Designing an antibody Fv against a HEAT repeat protein

An arginine on one of the target's helices stood out at this site: in the starting model, acidic side chains from the antibody's heavy domain (VH) paired with its charge while a methionine from the light domain (VL) lay against it. The target was a HEAT repeat domain-containing protein from Pseudomonadota, possibly a single domain of it.

Target sequence: MKQMNTTIDEFFKLAAHAEFIAENAMDQPLEPALEVVLSFVQSHLDQRFEFATAFLDVLRDPEKGPPELVEYCMHELKWPEVREAIQAWLDSERSERVRHVLRKQLLAFDENWYDANFYDRFKP

Starting Fv: VH: QVQLVQSGAEVKKPGASVKVSCKASGYSFIRRNINWVRQAPGQGLEWMGDIYPNDGDTQYDKKFQGRVTMTRDTSISTAYMELSRLRSDDTAVYYCARESRLSVLYGSKIVWGQGTTVTVSS VL: DIQMTQSPSFLSASVGDRVTITCRASQGIYNYLAWYQQKPEKAPKRLIYAASKLQSGVPSRFSGSGSGTEFTLTISSLQPEDFATYYCQQVPDTSMTFGQGTKLEIK

All structures, and the direction of every change in binding, were computed predictions that no measurement confirmed. Numbering runs sequentially along each chain and follows no antibody scheme. Binder residues carry the label VH or VL, and unlabelled residues belong to the target.

The arginine was R97, held by VH D50, VH E99 and VL M96. Elsewhere, VH arginines paired with E23, E68, E71 and D115, VH D55 paired with K104, and VH L102 rested against L59, P67 and V101. The VL loops met the stretch from E93 to R97. Each step was made on, and compared with, the best design so far, called the working design.

Step 1. With VH Y52H and VL Y49K/M96I, the Fv was predicted to bind worse. Beforehand, VH Y52 had grazed K104, the framework residue VL Y49 had leaned on E63, and VL M96 had lain against R97. The variant could not be placed reliably on the target, so its contacts were unknown. Lost packing was a possible cause, but no single substitution could be blamed, and all were dropped.

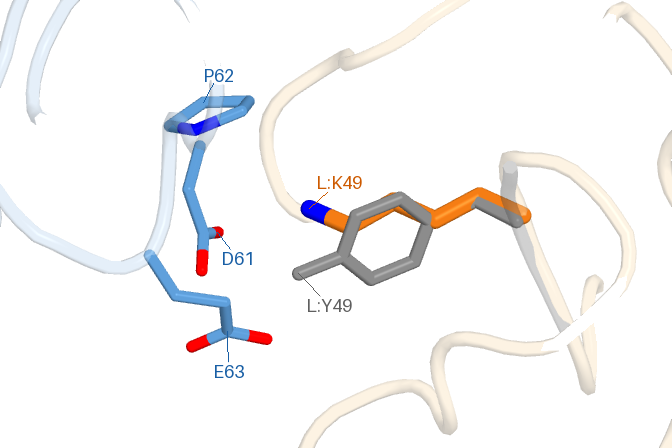
VL Y49K near D61, P62 and E63, with the variant laid onto the earlier pose, the old side chain in gray, the new one in orange and target residues in blue. In every panel, a dashed line is a polar contact in that particular model; only those that persist from model to model count as bonds in the text.

Step 2. VH R32L came out about level in the prediction. The arginine, in CDR-H1, had formed salt bridges with E23 and E68, whereas the uncharged leucine found no lasting partner. Neighbouring VH R31 gained a salt bridge with E68 and let go of Y119. It may have covered for the missing charge, a reminder that a salt bridge can be dispensable. The working design kept VH R32.

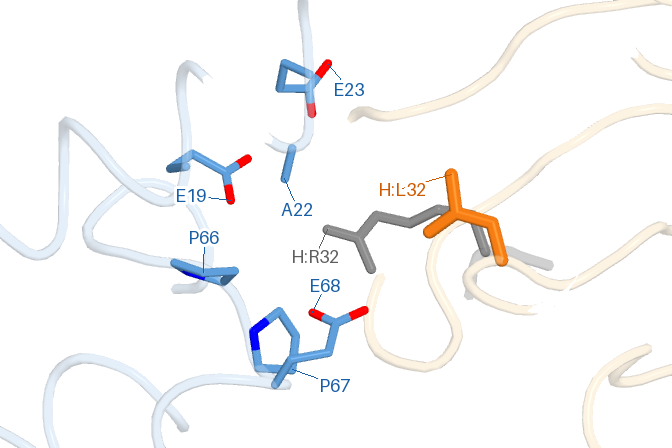
VH R32L, with target residues including E19, A22, E23 and E68.

Step 3. VH Y27K/R32N was predicted to bind about as well as the working design. VH position 27, also in CDR-H1, had no steady contact as either tyrosine or lysine. VH N32 gave up the bridges to E23 and E68, and VH R31 again found new partners, this time E71 and F118. Two different replacements now suggested that VH R32 was not essential in this setting. Neither substitution was kept.

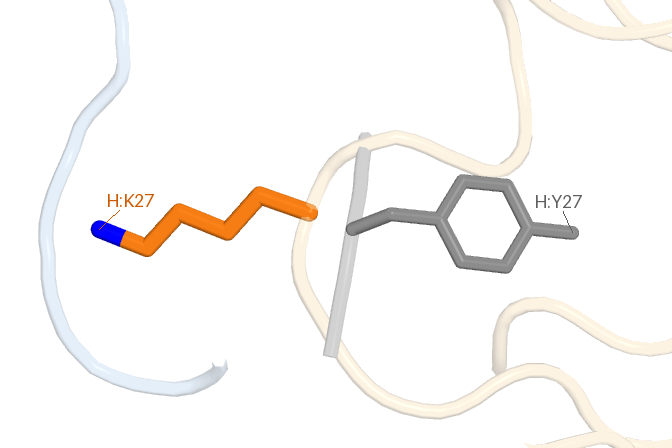
VH Y27K, with the old binder laid onto the new pose and no target residue near enough to draw.

Step 4. VH S28R/R101E left predicted binding essentially unchanged. VH S28 in CDR-H1 had made no steady contact, and its replacement only brushed L30, F118 and Y119. Reversing the charge at VH position 101 in CDR-H3 removed the bridges to E71 and D115, leaving a glutamate just within reach of V101 and K104. VH R31 took over both acidic partners, which may explain why such a drastic change was tolerated. The working design stayed as it was.

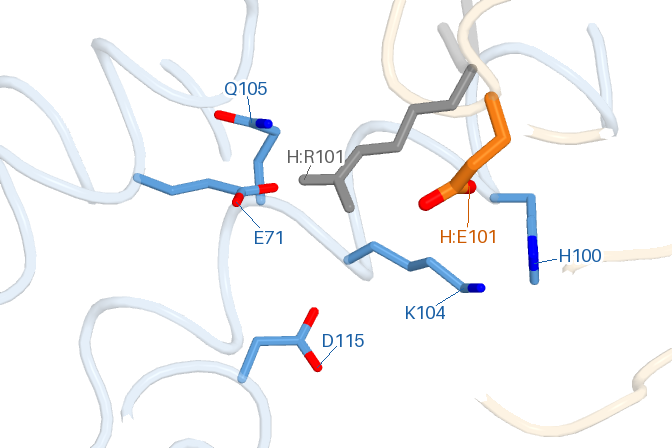
VH R101E among E71, H100, K104, Q105 and D115.

Step 5. The variant carrying VH D57L and VL Y32H was expected to be a weaker binder. VH D57 in CDR-H2 had hydrogen-bonded to H100, something a leucine side chain cannot do. VL Y32 in CDR-L1 had hydrogen-bonded to E93 and rested against E93 and S95. With no trustworthy pose for the variant, the contacts could not show which change mattered. Both were discarded.

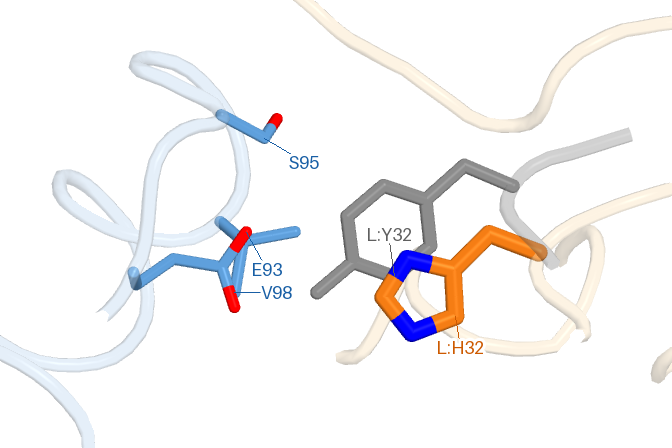
VL Y32H beside E93, S95 and V98.

Step 6. VH S28L came out neither ahead nor behind in the prediction. Leucine reached L30, giving a hydrophobic contact that serine had lacked, and VH R31 gained bridges to E71 and D115. Across the interface, however, the backbone of VL P92 lost its hydrogen bond to S95. Touching L30 was apparently not enough on its own, and the leucine was not retained.

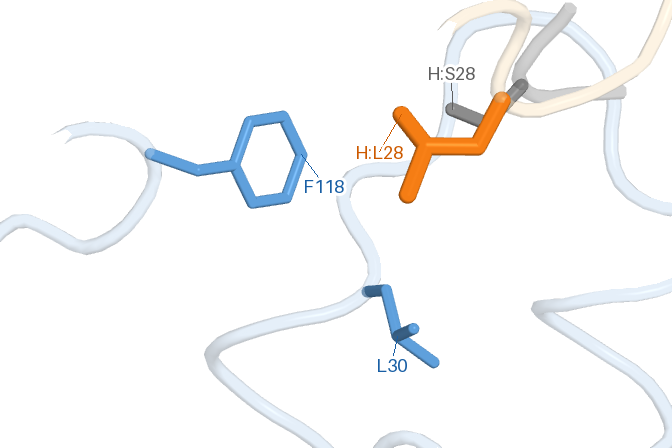
VH S28L with L30 and F118.

Step 7. VH R101F was expected to be about as strong a binder as the working design. Phenylalanine exchanged the bridges to E71 and D115 for nonpolar contact with P67 and V101, while VH L102 lost touch with P67. This position bordered both charged and hydrophobic surface, and the similar results for arginine, glutamate and phenylalanine suggested little preference among them. VH R101 remained.

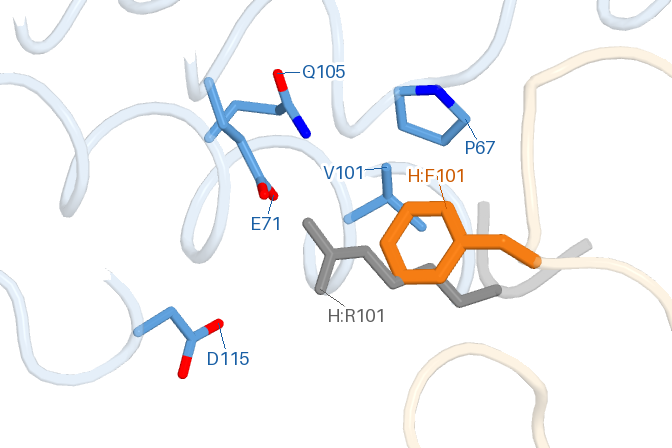
VH R101F among P67, E71, V101, Q105 and D115.

Step 8. VH Y106V made no appreciable difference to predicted binding. This CDR-H3 tyrosine had no steady partner at that stage, and valine only skimmed P62, so there was probably little to lose or gain locally. Contacts from VH L102 to P67 and from VL P92 to S95 lapsed without evident cost. The starting Fv was still the working design.

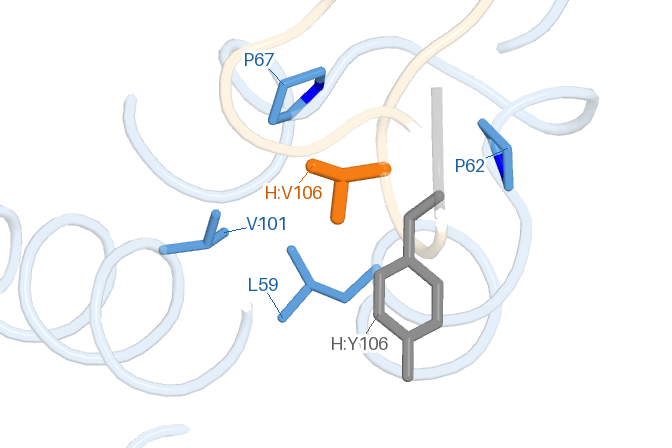
VH Y106V near L59, P62, P67 and V101, with the old binder laid onto the new pose.

Step 9. VH Y52E was predicted to bind better. Where the CDR-H2 tyrosine had hardly reached K104, glutamate formed a salt bridge with it, adding negative charge beside VH D55. That pairing was the likeliest source of the gain. It seemed to outweigh both the loss of the hydrogen bond from VH D57 to H100 and the approach of positively charged VH R101 to K104. VH E52 entered the working design.

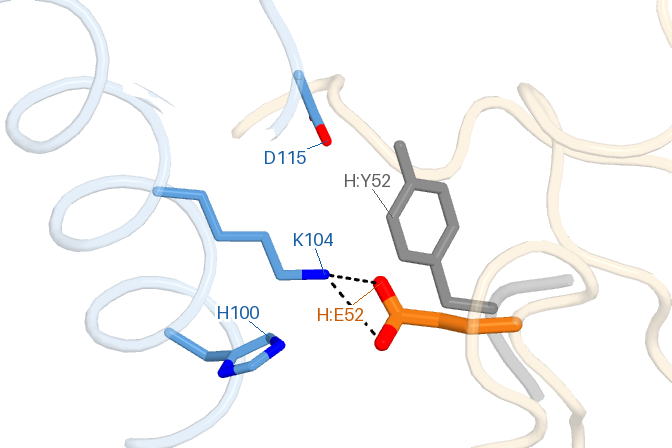
VH Y52E with H100, K104 and D115.

Step 10. VL P92K came out ahead in the prediction. The CDR-L3 proline had made a backbone hydrogen bond to S95. Lysine preserved it, lay against R94 and S95, and added main-chain hydrogen bonds with the backbone of E96 and R97. Proline has no amide hydrogen and restricts a loop's shape, so the benefit may have come more from removing it than from adding a charge. The pose also shifted, bringing VH N54 to D115 and VH D55 to Y114. The substitution was carried forward.

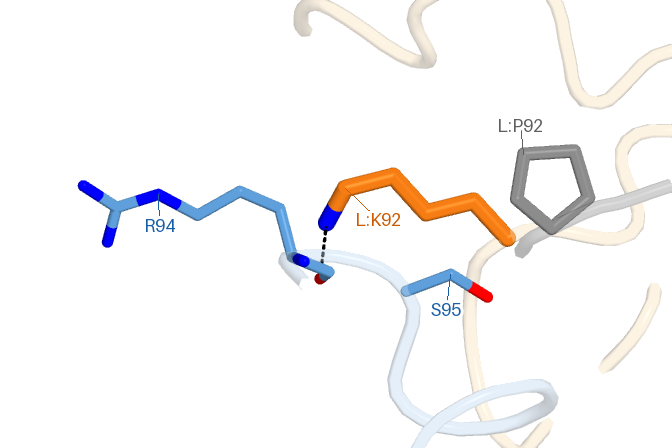
VL P92K beside R94 and S95.

Step 11. With VH S28Y and VL V91G/T94L, the Fv was expected to be a stronger binder. VH Y28, unlike the serine, settled against A22 and L30 and bonded backbone to backbone with A22, while VH Y27 came to rest on E23. In CDR-L3, VL V91 had only grazed S95 and R97, but glycine made a backbone hydrogen bond to S95. VL L94 kept the threonine's backbone bond to R97 and added packing against E96 and R97; long charged side chains have hydrocarbon stems that can suit a leucine. A closer fit in both regions plausibly helped, though the individual contributions could not be separated. All three substitutions were kept.

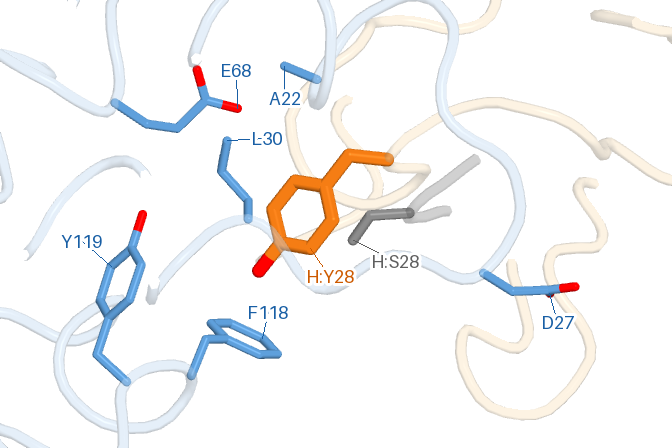
VH S28Y, with target residues including A22, L30, F118 and Y119.

Step 12. VL Y32I/K92N was predicted to bind better than the working design. VL I32 surrendered the tyrosine's hydrogen bond to E93 and scarcely met S95. VL K92 had by then held only its main-chain bond with E96, whereas asparagine bonded through its backbone to S95, E96 and R97 and lay against S95. VL L94 also reached H100 and VH D57 reached K104, although VL G91 lost its bond to S95. The pair may have seated CDR-L3 more snugly, but neither substitution was tested alone. Both joined the working design.

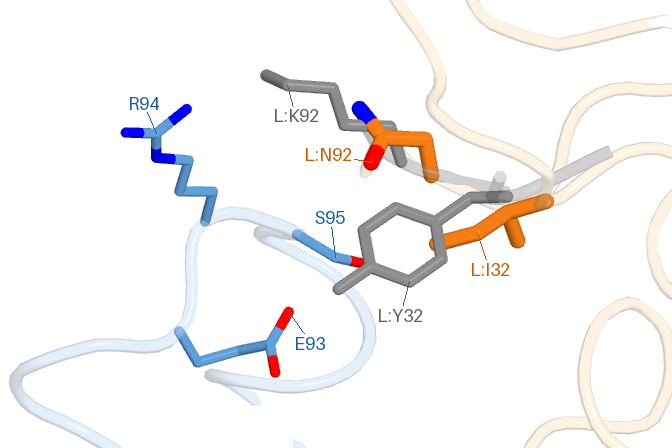
VL Y32I/K92N beside E93, R94 and S95.

Step 13. VH Y28N came out roughly even in the prediction. Asparagine lost the ring's packing against A22 and L30, but it retained the main-chain bond with A22 and hydrogen-bonded to the backbone of I21 and A25. Polar contacts thus appeared able to stand in for nonpolar ones while the loop stayed attached at A22. The working design kept VH Y28.

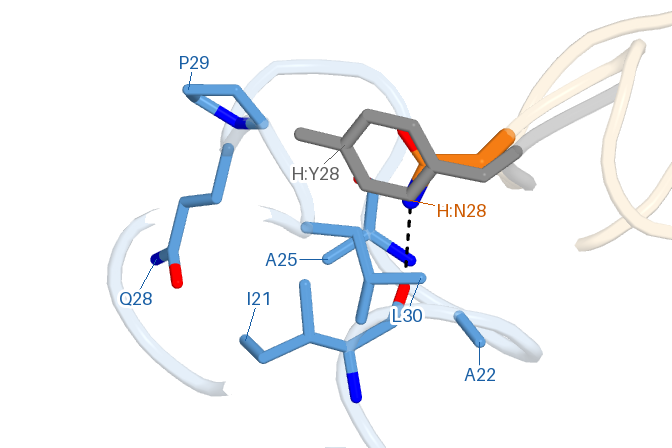
VH Y28N, with target residues including I21, A22, A25 and L30.

Step 14. With VH N54S/S100P and VL N92Y, the Fv was predicted to bind far worse. VH S54 touched F118 in place of the asparagine's hydrogen bond and packing with D115. VH P100 lost the serine's hydrogen bond to E23. VL Y92 preserved the backbone bonds along S95 to R97 and even added contact with R94. Meanwhile CDR-H1, though unedited, lost contacts with A22, E23 and A25. A proline distorting CDR-H3 and its neighbouring loop was one possible explanation, but the step did not isolate it. None of the substitutions was kept.

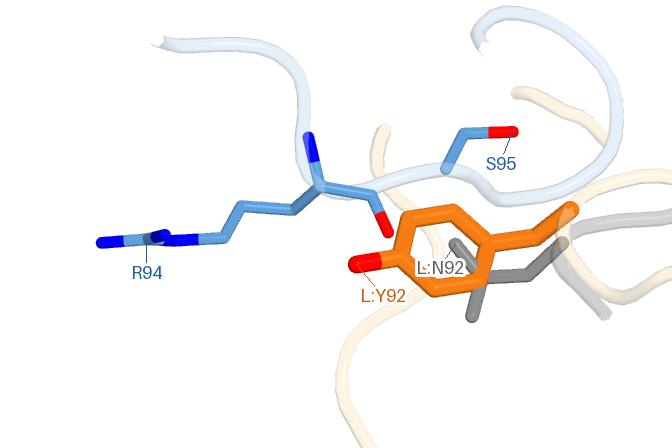
VL N92Y beside R94 and S95.

Step 15. VH E52Q with VL L94R came out far behind in the prediction. Glutamine kept the glutamate's hydrogen bond to H100 but, being neutral, lost the salt bridge with K104. VL R94 gave up the leucine's packing against E96 and H100 and its backbone bond to R97, only brushing that like-charged residue. The pose shifted, and CDR-H1 again lost contacts with A22, E23 and A25. Both substitutions made the binder more positive opposite a basic patch, a plausible cause whose shares could not be apportioned. Both were dropped.

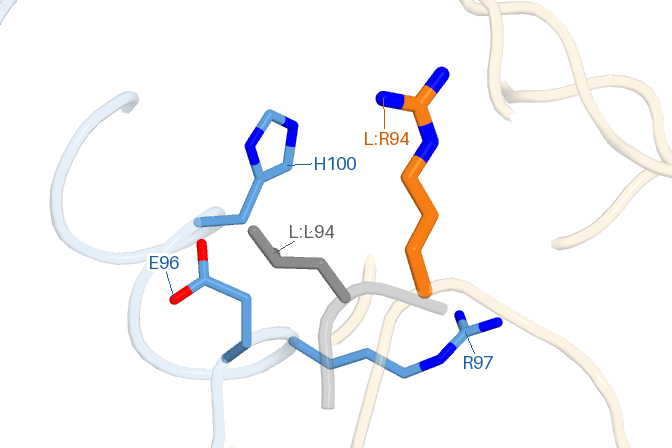
VL L94R with E96, R97 and H100.

Step 16. The variant with VH D55E and VL G91T was expected to be a much weaker binder. VH D55 had bridged to K104 and rested on Y114, while VL G91 had lightly touched S95 and R97. Glutamate keeps the charge but lengthens the side chain, and threonine adds bulk and limits backbone freedom. No dependable pose emerged, so the contacts left the large drop unexplained. The working design was unchanged.

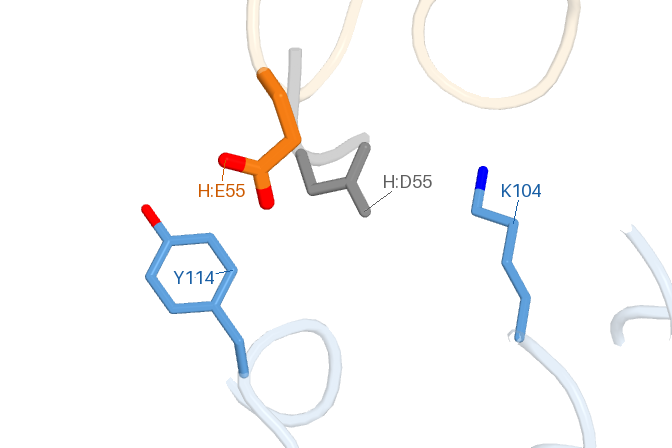
VH D55E with K104 and Y114.

The best design overall was the one from step 12, carrying VH S28Y/Y52E and VL Y32I/V91G/P92N/T94L. It was predicted to bind far better than the starting Fv, and its interface was modelled with confidence.

Final Fv: VH: QVQLVQSGAEVKKPGASVKVSCKASGYYFIRRNINWVRQAPGQGLEWMGDIEPNDGDTQYDKKFQGRVTMTRDTSISTAYMELSRLRSDDTAVYYCARESRLSVLYGSKIVWGQGTTVTVSS VL: DIQMTQSPSFLSASVGDRVTITCRASQGIYNILAWYQQKPEKAPKRLIYAASKLQSGVPSRFSGSGSGTEFTLTISSLQPEDFATYYCQQGNDLSMTFGQGTKLEIK

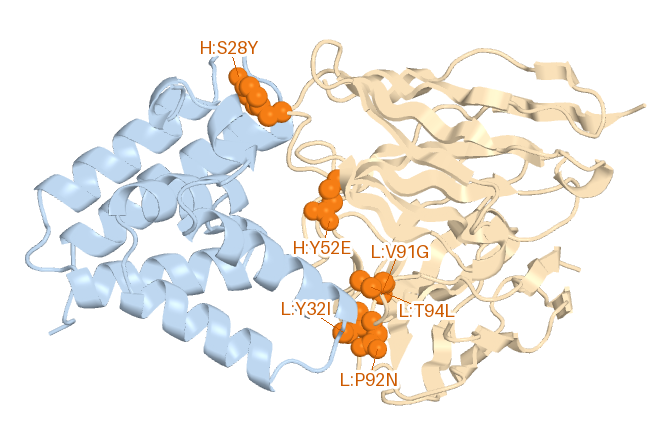
The whole final complex, with the target in pale blue, the binder in pale orange and side chains that differ from the start as orange spheres.

The predictions favored acidic side chains opposite the target's basic patch: VH D50 at R97, and VH E52, VH D55 and VH D57 around K104. Of these, VH E52 had the support of an isolated substitution. They also favored a CDR-L3 backbone free to hydrogen-bond along S95 to R97, with asparagine or lysine replacing proline at VL position 92, and with nonpolar VL L94 and VL M96 alongside.

Elsewhere, the favored design laid CDR-H1 against A22 to A25, with tyrosine or asparagine at VH position 28. It met E23 with VH R98 and VH S100, and placed hydrophobic VH I30 on F118 and VH L102 on V98 and V101. VH positions 32, 101 and 106 tolerated change, at least in the starting Fv. The changes to avoid were less certain, because each came in combination: the predictions disfavored variants that removed acid or added positive charge near R97, H100 and K104, put proline at VH position 100, or enlarged VH D55 and VL G91 together.